An arginine on a surface loop was the landmark of this site, with aromatic, aliphatic and acidic side chains from the binder gathered around it. It belonged to our target, an HTH gntR-type domain-containing protein from Actinomycetes, and the binder was a helical minibinder of 83 residues.

The target had this sequence: MQIRPGNPPPRSPVSRPTYQRIADELRQRIITGIYAPGDRLPSRQAIADEFGAGMGAAAQALRQLVAEGHVVARTGSGTYVRSRPPVRRLTRSWYREARGGSPFRADMSAQSLRGGWECSSETVVAPADIADRLAVEPAAPVMRTRYTFTADDEPVMLSTSYEPLEITRGTPVVLPEDGPHAGRGVVERMREIGQEITYAAEIVTARLAEAEEVDRLGVSRGQVVMVIQRTYSTAERPVETADIVVPVDRYELAYMIPVRQE

The starting binder had this one: NKKLIEKRLQELYALFGQFAKVLQKINKDSGEEKKALIKEAISLTVKIMALANKILKNDPDNKHADFAVKDAKSERIKLKKMQ

Predicted complex (target, then binder):
């Protein structure tokens, strides 16, 4: 091998740990389809043998792939490439919010799924970030409603919604899912009490699912979730804010954003 | 009986709405007007709890009446501390 004058020396010997090199290669094989969804990966011993590594490094590489959501370990059976169901679309359509009835049920029905939810409502003092989003005093009383949304009885997403009691107290919508307006969605419920929502702001982030979310969604540890921070506002003020938690391996978000022409 | 419960629920919403407006004024005011508003708010909590308890007597699972009792009681405690 001929080296030209001025070529940089080989990189310093600071290299990836052995388990990381194993994980990177296995991940590439999954991404490129050498290991297809549902395929069983080689055993820890076979991986260690292939890479000239110890069993500990092979095990650590597999644990990393589990945490990344690429594979699932099945006790007594081995490690499998995660078999992904068809990605379902959760539509963030303003039009569906305005139609009446449940936007979630409409989204599920459009995909031939039966949408449902379980929820509970409780007065709480507003956490600081919620108070900021709602433009209320710190620790102001808010109605917190926690939802577990289901499709064909399977949990598919979670929501925690907050509404200022200064707006909803004394109305039939103070308990969002109890009474004559239950199941209608935030926009319609707020309209019924004279709060005309004119826009929504959504901030979408991603993180690992928290332990409670793992349990409620029935997902693996290490599952990545999207978190949608949605705030609905009238022309005068915010009237509802929510954190909506969606598993990324099962759902995509689709936005239809009207473009007004003058 | 169902018609009576609904009538009382509408009356409860109206009382609770009046209470909510008084609370908003209390948060914006100071001085002598605030003291009168606090007295009015406390009086409204009594009326709210009385009406909500009439609803619960005939419909013990009514969540709006249950909420009204609990919320009015909690707010009355805060209001008395402001006196």
């Amino acid at each position: 091998m001929q080296i030209r004058p001025g070529n940089p020396p080989p990189r310093s010997p600071v290299s990836r740990p052995t388990y990381q090199r194993i994980a990177d290669e296995l991940r590439q094989r999954i991404i490129t389809g050498i290991y297809a969804p549902g395929d069983r990966l080689p055993s820890r011993q076979a991986i260690a043998d292939e890479f000239g590594a110890g069993m500990g490094a092979a095990a650590q590489a597999l644990r990393q792939l589990v945490a990344e959501g690429h594979v699932v370990a099945r006790t007594g059976s081995g490690t499998y490439v995660r078999s992904r169901p068809p990605v379902r679309r959760l539509t963030r359509s303003w039009y569906r919010e305005a139609r009446g009835g449940s936007p979630f049920r409409a989204d599920m029905s459009a995909q031939s799924l039966r949408g449902g939810w379980e929820c509970s409502s409780e007065t709480v003092v507003a956490p600081a970030d919620i108070a900021d989003r709602l433009a209320v005093e710190p620790a102001a009383p808010v109605m917190r409603t926690r939802y577990t949304f289901t499709a064909d009885d399977e949990p598919v997403m979670l929501s925690t919604s907050y509404e200022p009691l200064e707006i909803t107290r004394g109305t039939p919508v103070v308990l969002p899912e109890d009474g004559p307006h239950a199941g209608r969605g935030v926009v319609e419920r707020m309209r019924e009490i004279g709060q005309e929502i004119t826009y929504a702001a959504e901030i979408v982030t991603a993180r690992l699912a928290e332990a409670e979310e793992v349990d409620r969604l029935g997902v693996s540890r290490g599952q990545v979730v999207m978190v949608i921070q949605r705030t609905y506002s009238t022309a005068e003020r915010p009237v509802e804010t929510a954190d909506i938690v969606v598993p990324v391996d099962r759902y995509e978000l689709a936005y239809m954003i009207p473009v007004r022409q003058e | 009986n169902k018609k009576l419960i609904e009538k009382r629920l509408q009356e409860l919403y109206a009382l609770f709405g009046q209470f909510a407006k008084v609370l908003q004024k209390i948060n914006k005011d100071s001085g002598e007007e605030k003291k009168a508003l606090i007295k009015e708010a406390i009086s409204l909590t009594v009326k709210i709890m009385a009406l909500a308890n009439k609803i619960l007597k005939n419909d013990p699972d009514n969540k709006h009446a249950d909420f009204a009792v609990k919320d009015a009681k909690s707010e009355r405690i805060k209001l008395k501390k402001m006196q």

Every structure here, and every gain, loss or lack of effect, was estimated by computation rather than measured.

That arginine was the target's R169. From the binder's first helix, F16, F19, A20 and L23 lay against it, while D71 and E75 formed salt bridges to it from the third helix. Farther along the target loop, the binder's Y13 rested on T171 and P172, and its K63 and H64 met D178. The binder's F67 covered a hydrophobic patch, and its Q24 hydrogen-bonded to the backbone of target E166. Each design was built from the current lead, meaning the best so far, and compared with it. All changes were in the binder.

The first design combined A20W in the first helix with D71K in the third. The alanine had touched target R169, and the aspartate had paired with its charge. Computed binding went down sharply, and no reliable bound arrangement emerged. Tryptophan may have crowded the loop, and lysine may have repelled the arginine, but their effects could not be separated.

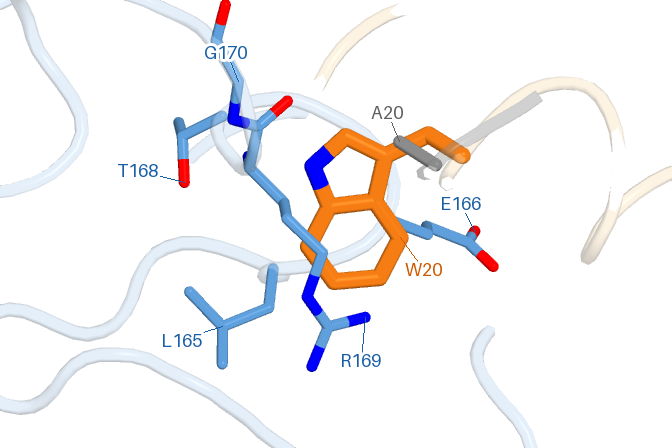
A20W is laid onto the earlier design's pose near target L165, E166 and R169, with the old side chain gray, the new one orange and target residues blue. Dashes in these pictures mark polar contacts in a single prediction; the text follows the consensus of the predictions, so the two can differ.

Next came F19Q, replacing a first-helix phenylalanine that lay against target R169. The calculation disfavored it. Glutamine made a hydrogen bond to the arginine, but binder A20 and L23 lost touch with that residue, and Q24 lost its bond to the target backbone. The new polar contact apparently did not repay the loss of packing around it.

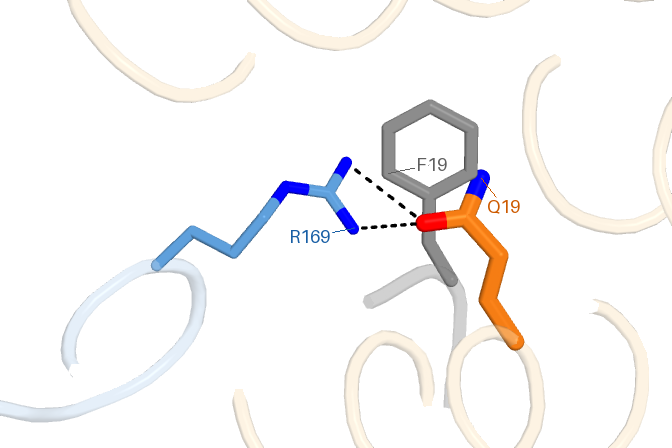
F19Q is shown beside target R169.

Another design paired F19Q with Y13H, altering both the ring against target R169 and the first-helix tyrosine on target T171 and P172. This pair was expected to reduce affinity greatly. The binder could not be placed with confidence. Since F19Q alone had cost less, the smaller, more polar histidine probably added to the damage.

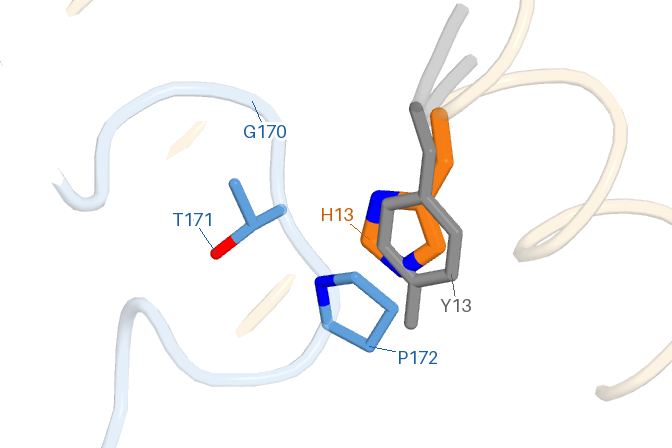
Y13H is shown with target G170, T171 and P172.

L23E put an acid in place of a first-helix leucine that had rested against target R169. Computed binding went down. The glutamate only grazed the arginine, and although binder D71 gained packing there, F19 and A20 lost theirs and Q24 lost its hydrogen bond. An opposite charge was evidently not enough, and this position seemed better suited to nonpolar contact.

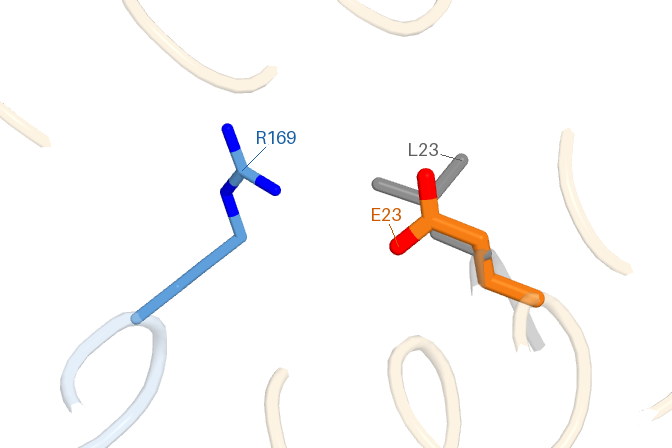
L23E is shown next to target R169.

On the third helix, H64F replaced a histidine that touched target P172, L175 and D178 and hydrogen-bonded to both the backbone and side chain of D178. The change was strongly disfavored by the calculation, which yielded no dependable complex. Phenylalanine offered a ring without any nitrogen for hydrogen bonding, so losing the bonds to D178 was a likely cause.

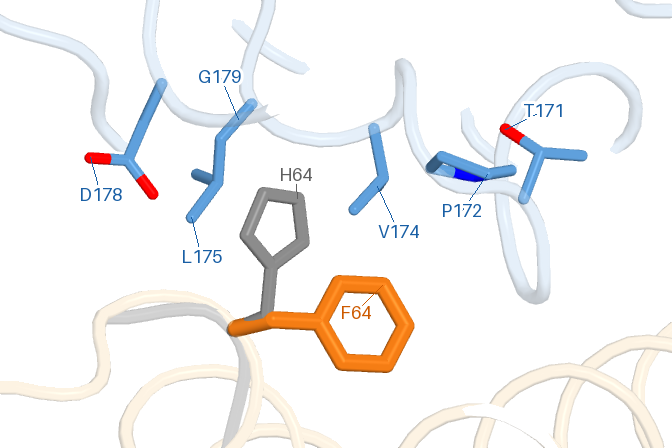
H64F is laid onto the earlier design's pose among target P172, V174, L175 and D178.

The same histidine became asparagine in a design joining H64N with F67Y. The phenylalanine, a helical turn away, had covered target M143, L165 and V174. Computed binding fell steeply, leaving no trustworthy pose to inspect. Asparagine might have been too short to reproduce the histidine's bonds, and a tyrosine hydroxyl might have suited the greasy patch poorly. Either or both could have been responsible.

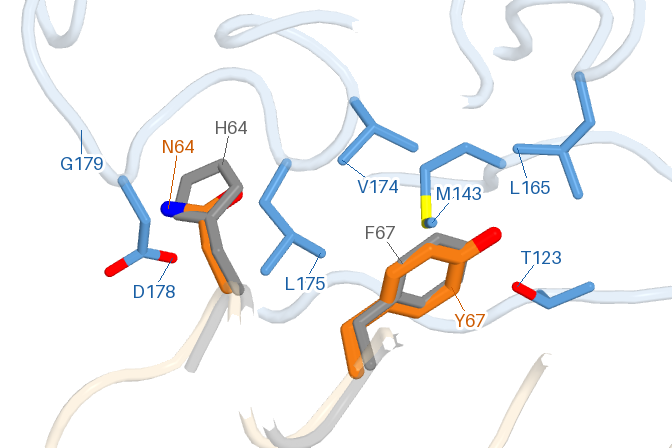
F67Y and H64N are shown with target M143, L165, V174, L175 and D178.

A14S exchanged a first-helix alanine that had no persistent contact with the target. Predicted affinity stayed about the same. Serine found no lasting partner either, as one might expect outside the interface, and the starting sequence remained the current lead.

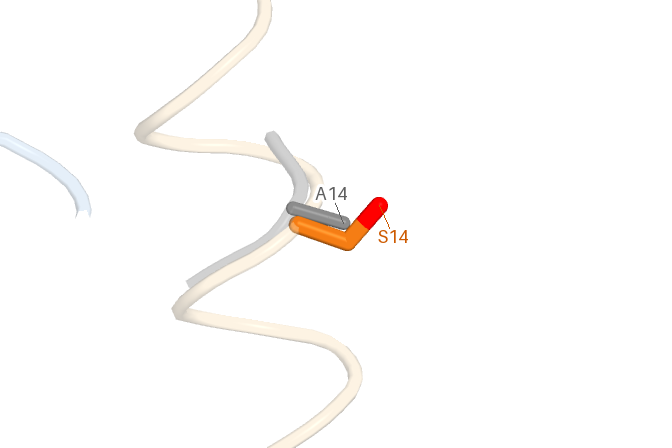
A14S is shown with no target residue near enough to draw.

F16W enlarged a first-helix ring that sat against target R169 and G170. The change was expected to enhance affinity, and this design became the current lead. Tryptophan kept both contacts and also reached target V174, while binder D71 gained packing against R169. The broader ring plausibly helped by covering more of the loop.

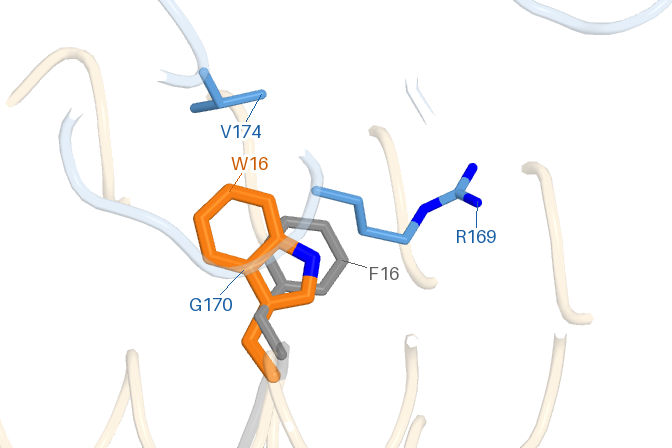
F16W is shown with target R169, G170 and V174.

With W16 carried forward, A20N replaced the small alanine that touched target R169. Computed binding went up by a large margin. Asparagine lay against target E166 and R169, hydrogen-bonding to the backbone of the former and also to the arginine, and binder Y13 extended its contact to target G170. A compact amide can both donate and accept hydrogen bonds, which probably suited this spot. The current lead now carried F16W and A20N.

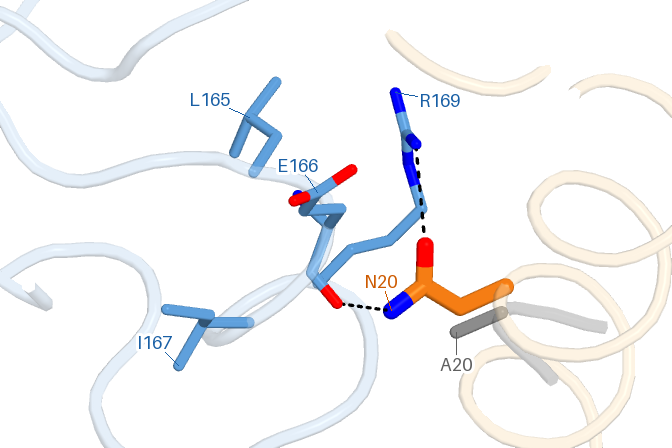
A20N is shown with target L165, E166, I167 and R169.

Y13V and F67I then swapped two rings for branched aliphatic side chains. In the current lead, the tyrosine spanned target G170, T171 and P172, and the phenylalanine touched target M143, L165, V174 and L175. The calculation heavily disfavored the pair and gave no convincing placement. Shorter reach could have left both surfaces poorly covered, and branching near the backbone tends to suit helices less well, but neither change was tested alone.

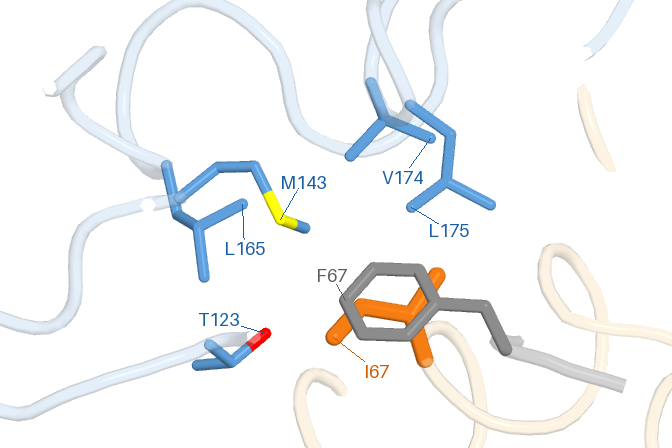
F67I is shown with target M143, L165, V174 and L175.

L23S with D71E altered two neighbors of target R169, the leucine that leaned on it and the aspartate that both touched it and formed a salt bridge. This design was expected to reduce affinity substantially. Glutamate kept the aspartate's interactions, but serine made no lasting contact. Binder W16 lost target V174, and N20 gave up its hold on target E166 while gaining a bond to the backbone of R169. Keeping the salt bridge apparently did not preserve the geometry around it.

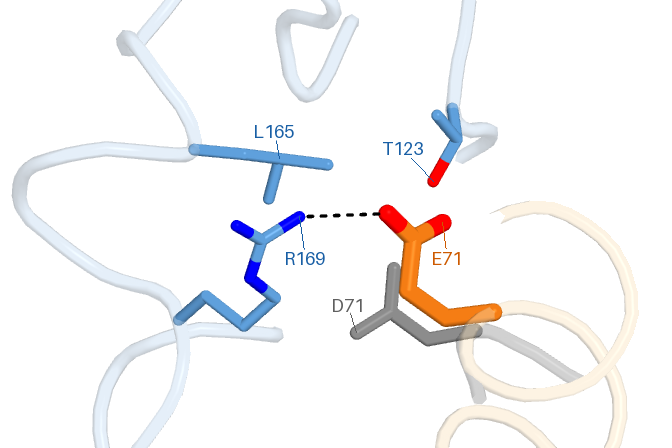
D71E is shown with target T123, L165 and R169.

H64Y and E75Y placed two tyrosines on the third helix. The histidine had hydrogen-bonded to target D178, and the glutamate had lain against target R169 in a salt bridge. Computed binding dropped a long way, with no well-defined complex. Disturbing both polar attachments at once was a plausible reason, though the share of each was unknown.

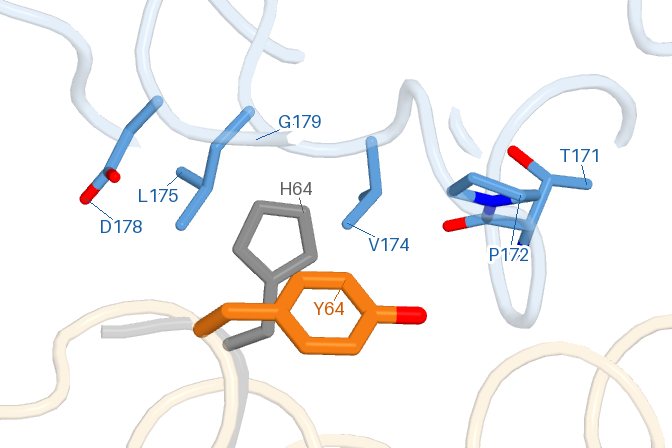
H64Y is shown with target P172, V174, L175 and D178.

F19Y added just a hydroxyl to the ring beside target R169. It was strongly disfavored by the calculation. Tyrosine still lay against the arginine, but binder N20 lost its hydrogen bond to that residue. The hydroxyl may have disturbed the local arrangement, although the contacts did not fully explain so large a penalty.

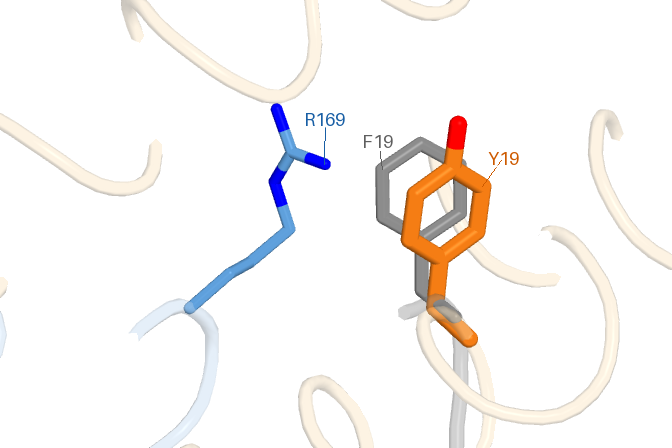
F19Y is shown beside target R169.

L23S was then made alone, shortening the leucine that touched target R169. Computed binding went down, though less than when D71E had accompanied it. Serine again had no stable partner, and binder N20 lost its bond to the arginine, suggesting that leucine helped hold that residue in position. The comparison also implied that the longer acid at position 71 had added a cost in the paired design.

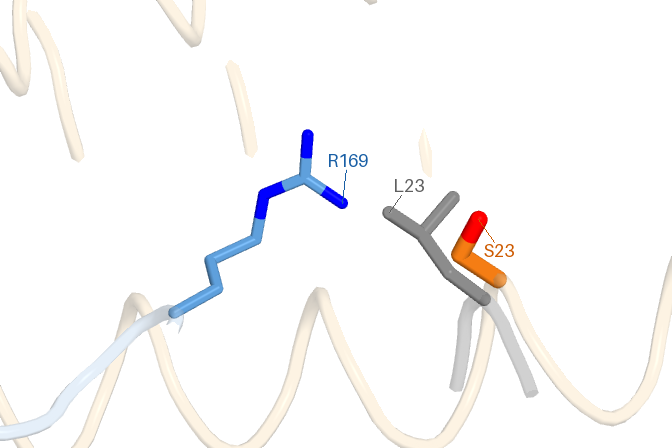
L23S is shown near target R169.

K63L removed the charge from a third-helix position where lysine had touched target D178. The change was expected to reduce affinity. Leucine still touched the aspartate, so the contacts alone offered no explanation. One possibility was that lysine had supplied an electrostatic attraction even without a persistent salt bridge.

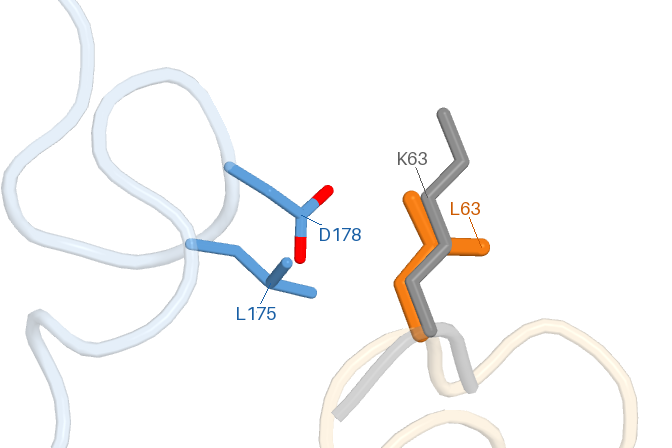
K63L is shown with target L175 and D178.

F19I traded the ring against target R169 for a branched hydrophobic side chain. The calculation disfavored this design, and the current lead stayed as it was. Isoleucine made no sustained contact with the target. Hydrophobicity by itself seemed insufficient here, perhaps because meeting the arginine took the reach and flat face of phenylalanine.

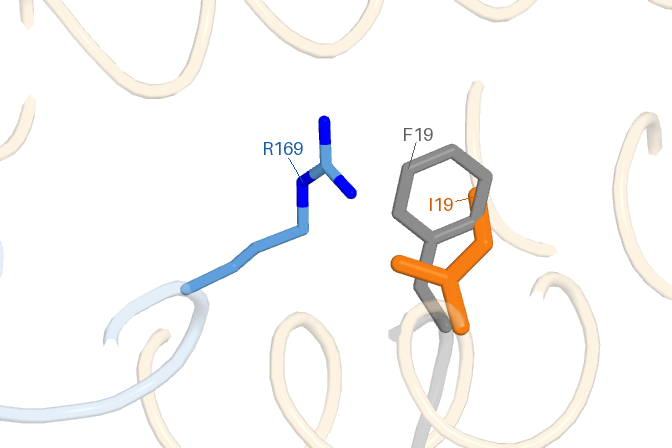
F19I is shown next to target R169.

W16Q and N27K came together on the first helix. The tryptophan had covered target R169, G170 and V174, whereas the asparagine had no regular partner on the target. Computed binding went up, and both changes entered the current lead. Glutamine only brushed R169 and G170, but lysine lay against target E137 and formed salt bridges with both E137 and E166. Elsewhere in the binder, Q24 lost its hydrogen bond, F67 lost target L175, and E75 lost its packing on R169 while keeping the salt bridge. The new charge pairs may have outweighed these losses, but neither change was isolated, so the gain belonged to the pair.

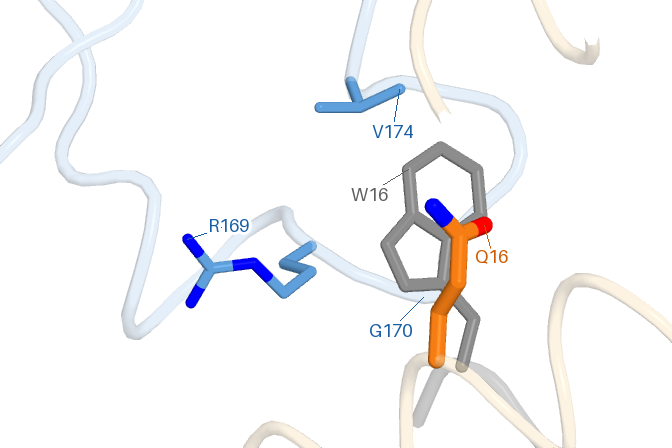
W16Q is shown with target R169, G170 and V174.

That design was the best of the series. It differed from the start by F16Q, A20N and N27K, its predicted binding was far better, and its interface was modelled with confidence.

Its sequence was: NKKLIEKRLQELYALQGQFNKVLQKIKKDSGEEKKALIKEAISLTVKIMALANKILKNDPDNKHADFAVKDAKSERIKLKKMQ

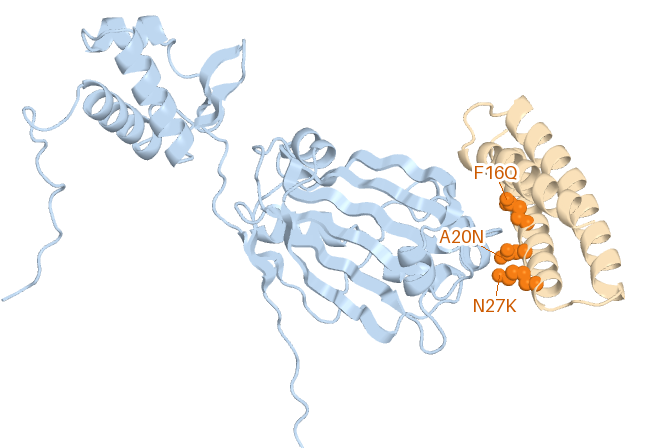
The whole final complex is shown with the target pale blue, the binder pale orange and the side chains that differ from the start as orange spheres.

So what did this target want from a binder? The predictions favored a closely fitted mix of side chains around target R169: phenylalanine at binder position 19, asparagine at 20 to link the arginine with the backbone of target E166, and the acids D71 and E75 to pair with its charge. Leucine at 23 was preferred to glutamate or serine, although it was not among the final design's steady contacts. Position 16 appeared more flexible, since tryptophan beat phenylalanine and glutamine was favored when accompanied by a lysine at 27 that reached target E137 and E166.

Beyond the arginine, the favored designs kept binder Y13 across target G170 to P172, F67 on the hydrophobic patch of target M143, L165 and V174, and H64 hydrogen-bonded to target D178 with K63 alongside. The predictions argued against glutamine, isoleucine or even tyrosine at 19, phenylalanine at 64 and leucine at 63. With less certainty, because the changes came in pairs, they also argued against bulk at 20, smaller side chains at 13, replacing the phenylalanine at 67, and altering either acid beside the arginine.